# A nanobody design review: binding a cyclic-phosphate processing Receiver domain

The starting design is a 123-residue nanobody that sits across a helix and the neighbouring strands of its target, a cyclic-phosphate processing Receiver domain-containing protein. All structures and binding outcomes here are computed predictions rather than measurements.

Target sequence: MINVYLDDIRPCPRGFVAARSAEECLLLLTECEVDILSLDYELGFGQPNGLAVVHGLIAANKYPKRIFVHSSSMLGRANMVRDLRAANPAGVEVHDGPMPPSVLREAAEERRDA

Starting nanobody: EVQLLESGGGEVQPGGSLRLSCAASGFTISSSWMSWYRQAPGKQREWVSTISDNGSTLYAESVKGRFTISRDNAKNTLYLQMSSLRAEDTAVYYCAKLASGGSIFDASGQAYWGQGTLVTVKP

Folding the sequences together gives this model.
């Protein structure tokens, strides 16, 4: 399994592969098995935001095991979490906030050579 | 010392096929995310295809269905099988190793590059 970090500008944590747009993120989610997904909302001027990823997950009914939302946009974060929780995918953790240090350490230890 | 060495480029007619190779040394290719990029004259280097450390494959829309990425772990070698080649596929092709925390879709996310191999598809 892989870990995906969706953010247009922030550095990607160790143990994650970066996606810089909703389209890139959805391609990874479609083609790979994903453990941890951390979502931003704002992905650049004129670009689809992180809610597009949430809606793509729901439409495909294929989810990562754990979802975090690290956006500083209160409204964007609330909308993404609301829609994910309304979909209520079985066996999927949905977290309203960024990854805690323990999760970041876990992911970093999984990919020593990345 | 990480080194990547591409080969297999050449001239081909439209609709033709080529296989590119990238011999890797200084690391184990099967433990890494490996990509092919290409750069056409006057354009920026663009992502073509990636194989993940667990063998998942990804393709740019412009090449999906025509190109196949693969690897031979015993030879520590990455491959790109190109078929149904078009004039717009003319470019220098590079293999690349993902940097820790990089994006496979951005040239700036790669830690190491090969020297490139030229593919020319005649008009």

Numbering runs sequentially along each chain and follows no antibody scheme. Binder Trp33, in CDR1, rests against target Ile2, Val17 and Leu28. In CDR2, Leu58 covers target Leu27, Leu28, Glu31 and Cys32, while Ser56 also meets Cys32. The framework places Trp47 against target Leu27 and Lys64 in a salt bridge with target Glu31.

In CDR3, Gly102 and Ser103 hydrogen-bond to the backbone of target Ala18. Binder Phe105 lies on target Glu24, Leu27 and Leu28, and binder Asp106 brings a like charge close to that glutamate. Each variant is built on the best design so far, the incumbent, and compared with it.

## 1. p.Trp33Ile + p.Ser56Ile

The thing to know about p.Trp33Ile + p.Ser56Ile is that it greatly weakens the predicted interaction. The variant has no reliable placement on the target. Isoleucine probably cannot span target Ile2, Val17 and Leu28 as the broad tryptophan ring does, but the second replacement, beside target Cys32, could also be responsible.

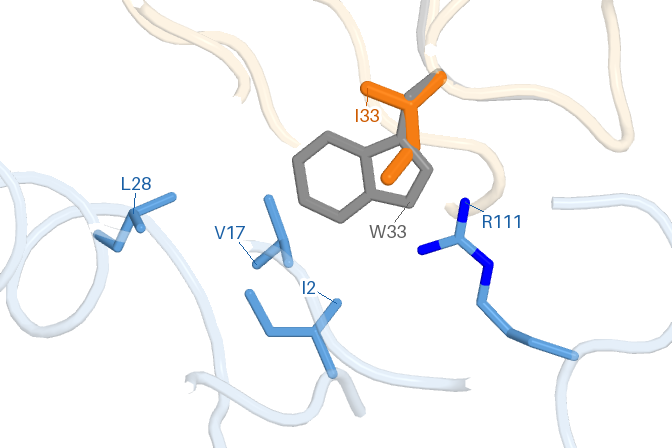
Binder p.Trp33Ile is overlaid on the earlier pose, with the old side chain gray, the new one orange, and target Ile2, Val17, Leu28 and Arg111 blue. Throughout, dashed lines are the polar contacts of just the one model drawn; the text goes by what most predictions agree on, which may be fewer bonds.

## 2. p.Gly101Gln

The replacement p.Gly101Gln is expected to weaken binding severely. Binder Gly101 only grazes target Cys12, Pro13, Phe16 and Ala18, yet with glutamine the binding mode becomes uncertain. CDR3 may need glycine's small size or backbone freedom here.

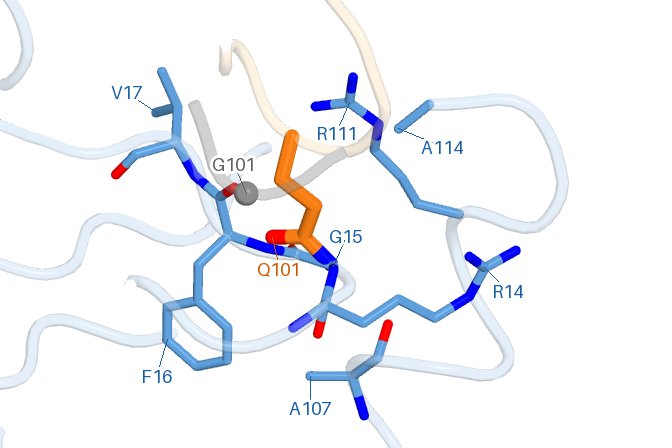
Binder p.Gly101Gln is overlaid on the earlier pose near target Arg14, Gly15, Phe16 and Val17.

## 3. p.Ser103Phe

Predicted affinity after p.Ser103Phe is sharply reduced. The binder's serine sits against target Ala18 and hydrogen-bonds to its backbone, whereas the variant yields no dependable complex. Phenylalanine lacks the hydroxyl and may be too bulky for such a close approach.

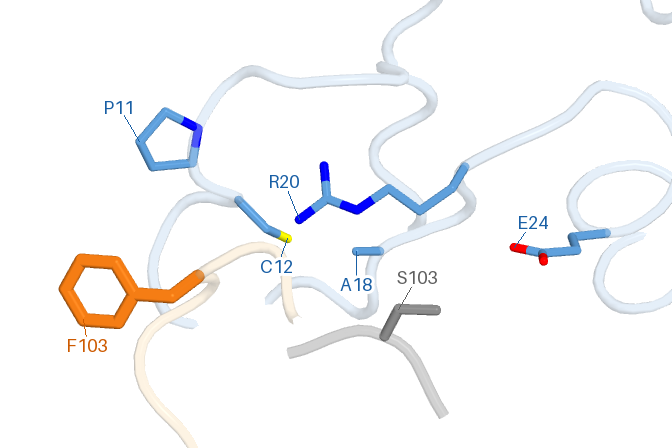
Binder p.Ser103Phe is overlaid on the earlier pose near target Cys12, Ala18, Arg20 and Glu24.

## 4. p.Thr57His

The p.Thr57His change seems to help predicted binding greatly, and this variant becomes the incumbent. At this CDR2 position, threonine and histidine alike only brush target Glu31, so the contacts do not explain the gain.

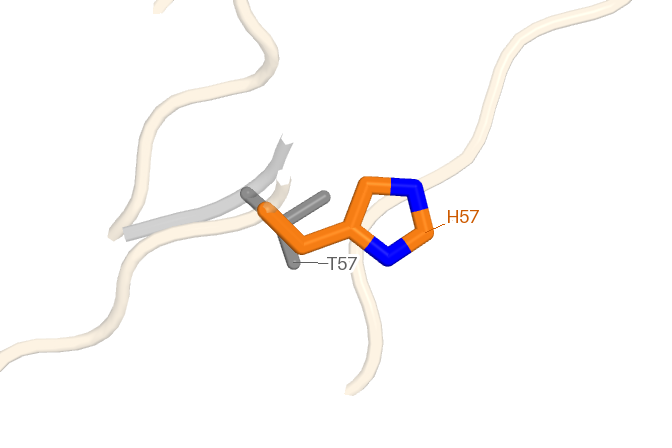
Binder p.Thr57His is shown with no target residue close enough to draw.

## 5. p.Ser56Trp + p.Gly101Trp

According to the structural model, p.Ser56Trp + p.Gly101Trp greatly decreases binding. In the incumbent, Ser56 lightly touches target Glu31 and Cys32, and Gly101 skims target Cys12, Phe16, Ala18 and Arg20. With both tryptophans, the nanobody cannot be placed reliably. Crowding is plausible at either site, and their effects cannot be separated.

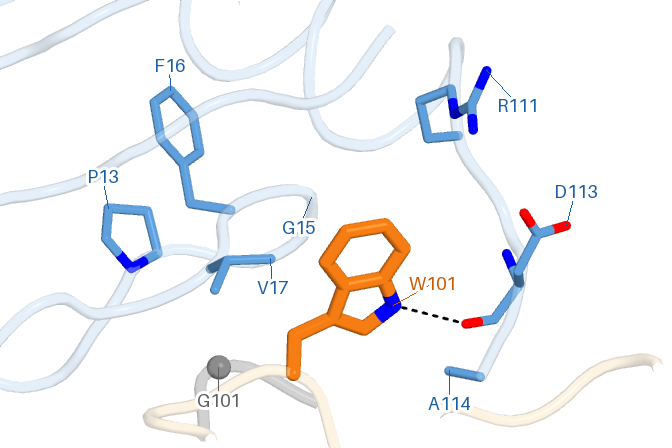
Binder p.Gly101Trp is shown near target Pro13, Gly15, Phe16, Val17 and Arg111.

## 6. p.Ile104Thr

The thing to know about p.Ile104Thr is that it weakens the modelled interaction by a wide margin. Binder Ile104 makes only glancing contact with target Leu28, too little to explain why the variant lacks a credible binding mode. The hydrophobic side chain may support CDR3's shape in a way that smaller, polar threonine cannot.

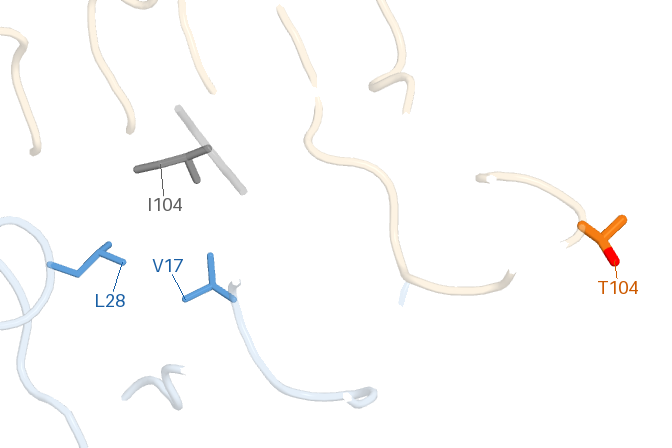
Binder p.Ile104Thr is overlaid on the earlier pose beside target Val17 and Leu28.

## 7. p.Asp106Lys

The replacement p.Asp106Lys is expected to leave binding about as it is, and is not kept. Reversing this CDR3 charge turns a like-charge pairing with target Glu24 into a salt bridge. That looks attractive, but the cost of shedding water and restraining a flexible lysine may cancel the benefit.

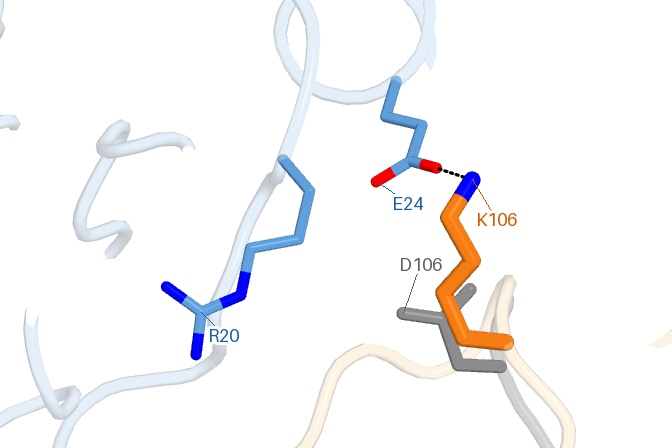
Binder p.Asp106Lys appears with target Arg20 and Glu24.

## 8. p.Leu58Tyr + p.Tyr59Arg

Computed affinity after p.Leu58Tyr + p.Tyr59Arg is much lower. Binder Leu58 fits against target Leu27, Leu28, Glu31 and Cys32, while binder Tyr59 scarcely reaches target Leu27. No trustworthy pose emerges for the variant. Enlarging the closely fitted leucine is the more obvious suspect, though the pair does not isolate it.

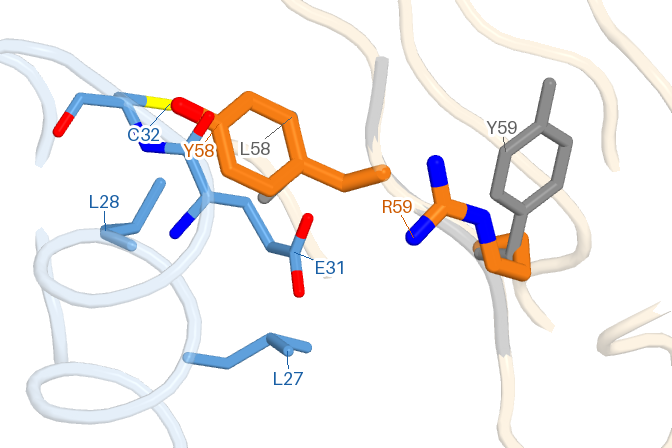
Binder p.Leu58Tyr + p.Tyr59Arg is overlaid on the earlier pose beside target Leu27, Leu28, Glu31 and Cys32.

## 9. p.Gly101Tyr

The p.Gly101Tyr change seems to hurt predicted binding. Tyrosine retains glycine's faint contacts with target Cys12, Ala18 and Arg20 but loses the one with Phe16, and binder Asp106 is no longer near target Glu24. The ring gains no firm packing. Together with the glutamine result, this suggests that the loop is better served by having no side chain here.

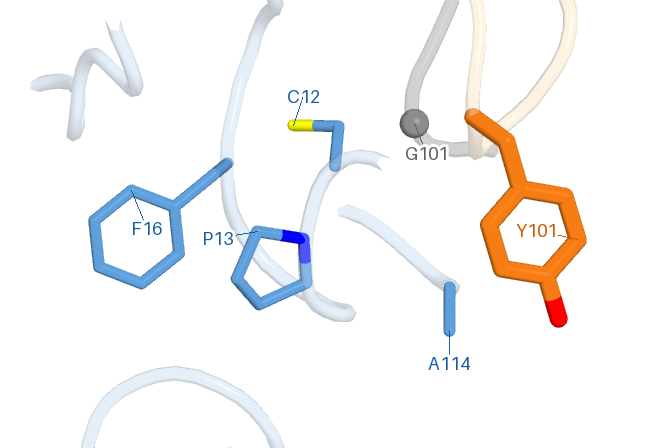
Binder p.Gly101Tyr appears with target Cys12, Pro13, Phe16 and Ala114.

## 10. p.Asn54Glu

According to the structural model, p.Asn54Glu increases binding, and it joins His57 in the incumbent. The CDR2 asparagine hardly meets target Met1, whereas glutamate lies against that residue and hydrogen-bonds to its backbone. A carboxylate is a good hydrogen-bond acceptor, which probably helps secure this edge of the interface at the start of the target chain.

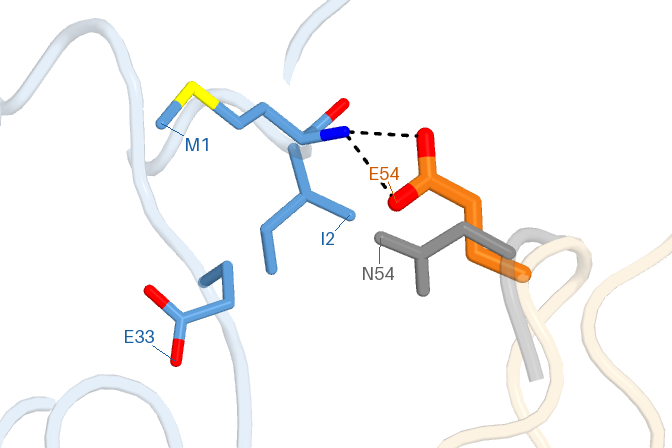
Binder p.Asn54Glu is shown beside target Met1, Ile2 and Glu33.

## 11. p.Trp33Leu + p.Leu58Tyr

The thing to know about p.Trp33Leu + p.Leu58Tyr is that it severely weakens the predicted interaction. One replacement shrinks the side chain covering target Ile2, Val17 and Leu28, and the other enlarges the one on the target helix. The resulting placement is unreliable. The hydrophobic surface may demand a particular shape, but neither replacement is tested alone.

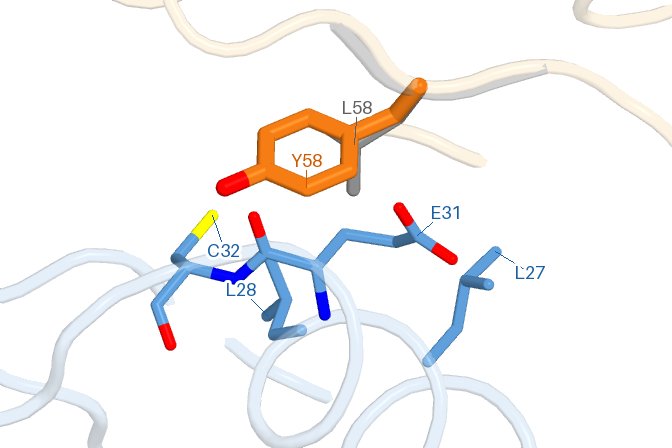
Binder p.Leu58Tyr is overlaid on the earlier pose with target Leu27, Leu28, Glu31 and Cys32.

## 12. p.Ser103Asp

The replacement p.Ser103Asp is expected to weaken binding. In this incumbent, Ser103 rests on target Ala18 and hydrogen-bonds to target Glu24. Aspartate gives up both and sets a negative charge beside that glutamate, while binder Asp106 moves out of its range. Repulsion probably contributes, and the earlier phenylalanine result also fits a preference for a small, neutral side chain.

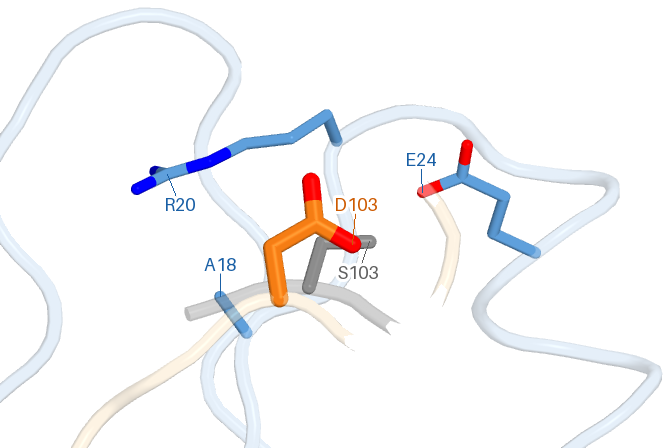
Binder p.Ser103Asp appears with target Ala18, Arg20 and Glu24.

## 13. p.Gly102Tyr

Predicted affinity after p.Gly102Tyr is reduced. The main-chain hydrogen bond to target Ala18 survives, and binder Ser56 gains closer contact with target Cys32, so the contacts do not account for the loss. Tyrosine may strain a loop conformation that glycine adopts easily.

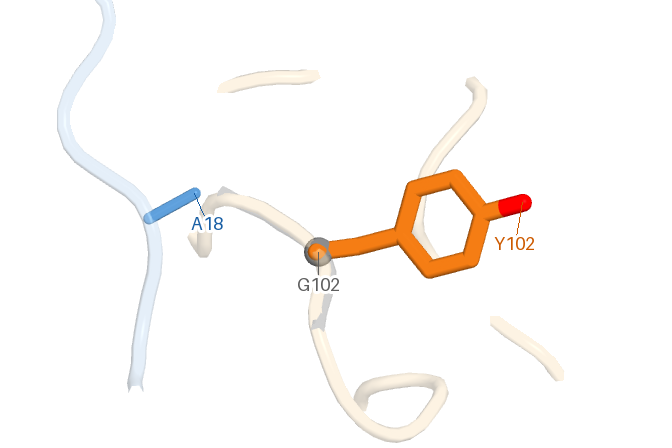
Binder p.Gly102Tyr is shown next to target Ala18.

## 14. p.Phe105Gly

The p.Phe105Gly change seems to do little to predicted binding, so the incumbent stands. The ring's packing against target Glu24, Leu27 and Leu28 disappears. Instead, the backbones of binder Gly105 and Ile104 hydrogen-bond to target Glu24, binder Ser56 bonds to the backbone of target Glu31, and binder Asp106 leaves its like-charge pairing. These adjustments may offset the lost hydrophobic contact.

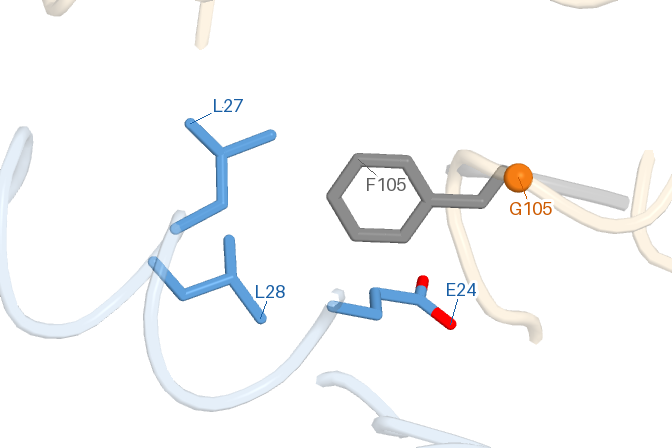
Binder p.Phe105Gly appears with target Glu24, Leu27 and Leu28.

## 15. p.Ser56Thr

According to the structural model, p.Ser56Thr decreases binding. Threonine presses against target Glu31 and Cys32, which serine only skims, but binder Leu58 loses its packing with target Leu28. The added methyl group may win local contact at the expense of a more valuable one nearby.

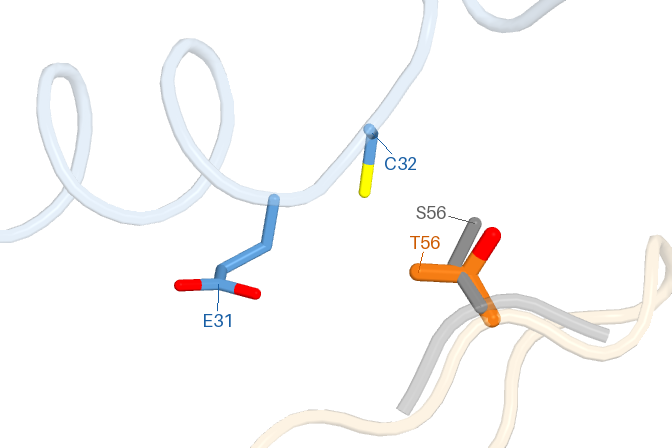
Binder p.Ser56Thr is shown beside target Glu31 and Cys32.

## 16. p.Asp53Ser + p.Glu54Asp

The thing to know about p.Asp53Ser + p.Glu54Asp is that it strengthens the modelled interaction, and both replacements enter the incumbent. Binder position 53 exchanges a salt bridge with target Arg111 for a light touch on target Ile2. Binder Asp54 keeps the hydrogen bond to target Met1's backbone without glutamate's packing, and binder Ser56 settles against target Cys32. Shorter side chains may let CDR2 seat better, but the contacts give no clear explanation and neither replacement can take sole credit.

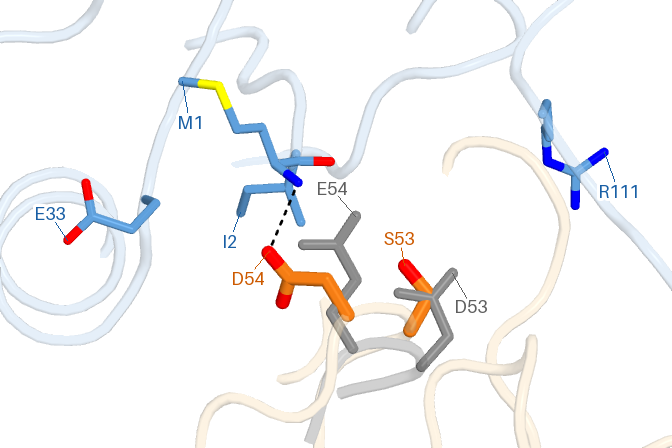
Binder p.Asp53Ser + p.Glu54Asp appears with target Met1, Ile2, Glu33 and Arg111.

## 17. p.Tyr59Arg

The replacement p.Tyr59Arg is expected to leave binding essentially unchanged, and is not carried forward. The binder's tyrosine has only marginal contact with target Leu27, and arginine makes no persistent target contact. This tolerance points toward p.Leu58Tyr as the damaging part of variant 8, although CDR2 has since changed.

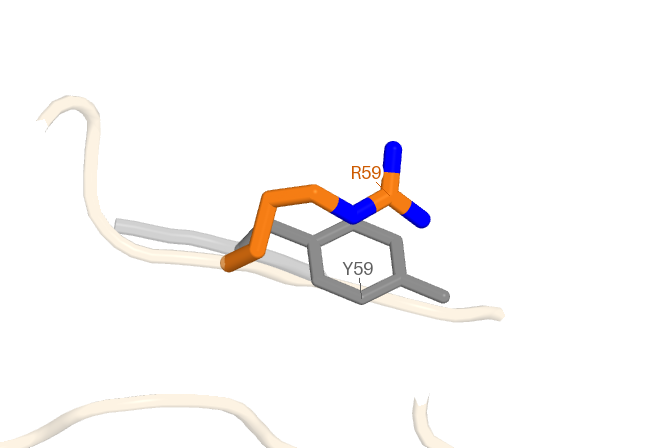
Binder p.Tyr59Arg is shown with no target residue near enough to draw.

## The final design

The best design is variant 16, which carries p.Asp53Ser + p.Asn54Asp + p.Thr57His relative to the start and is predicted to bind far better.

Final nanobody: EVQLLESGGGEVQPGGSLRLSCAASGFTISSSWMSWYRQAPGKQREWVSTISSDGSHLYAESVKGRFTISRDNAKNTLYLQMSSLRAEDTAVYYCAKLASGGSIFDASGQAYWGQGTLVTVKP

Its confidently modelled interface retains the original hydrophobic contacts. It adds the hydrogen bond from binder Asp54 to target Met1 and a salt bridge between binder Lys97 and target Asp113, while binder Ser103 now rests on target Ala18 without a hydrogen bond.

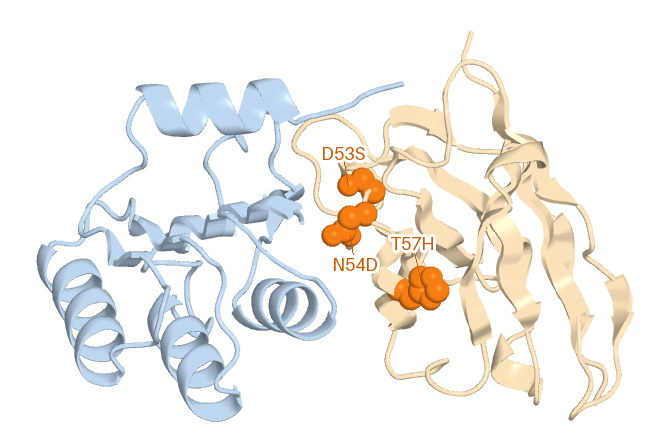
The whole final complex has the target in pale blue, the binder in pale orange, and side chains that differ from the start as orange spheres.

## What the target wants from a binder

The predictions favor hydrophobic cover over target Ile2, Val17, Leu27 and Leu28. Binder Trp33 and Leu58 appear central to it, though both are replaced only in pairs. Framework Trp47 and the salt-bridging Lys64 provide support that remains untested. The ring of binder Phe105 appears dispensable when backbone hydrogen bonds form instead.

In CDR3, the predictions favor glycine at 101 and 102, a small neutral serine at 103 and hydrophobic isoleucine at 104. In CDR2, they favor histidine at 57, serine at 56 and an acidic residue at 54 that reaches the backbone of target Met1, best as aspartate alongside Ser53.

They argue against added bulk at binder positions 56, 58 and 101 to 103, a smaller side chain at 33, and negative charge at 103. Arginine at 59 and lysine at 106 bring no predicted gain, even though the lysine adds a salt bridge.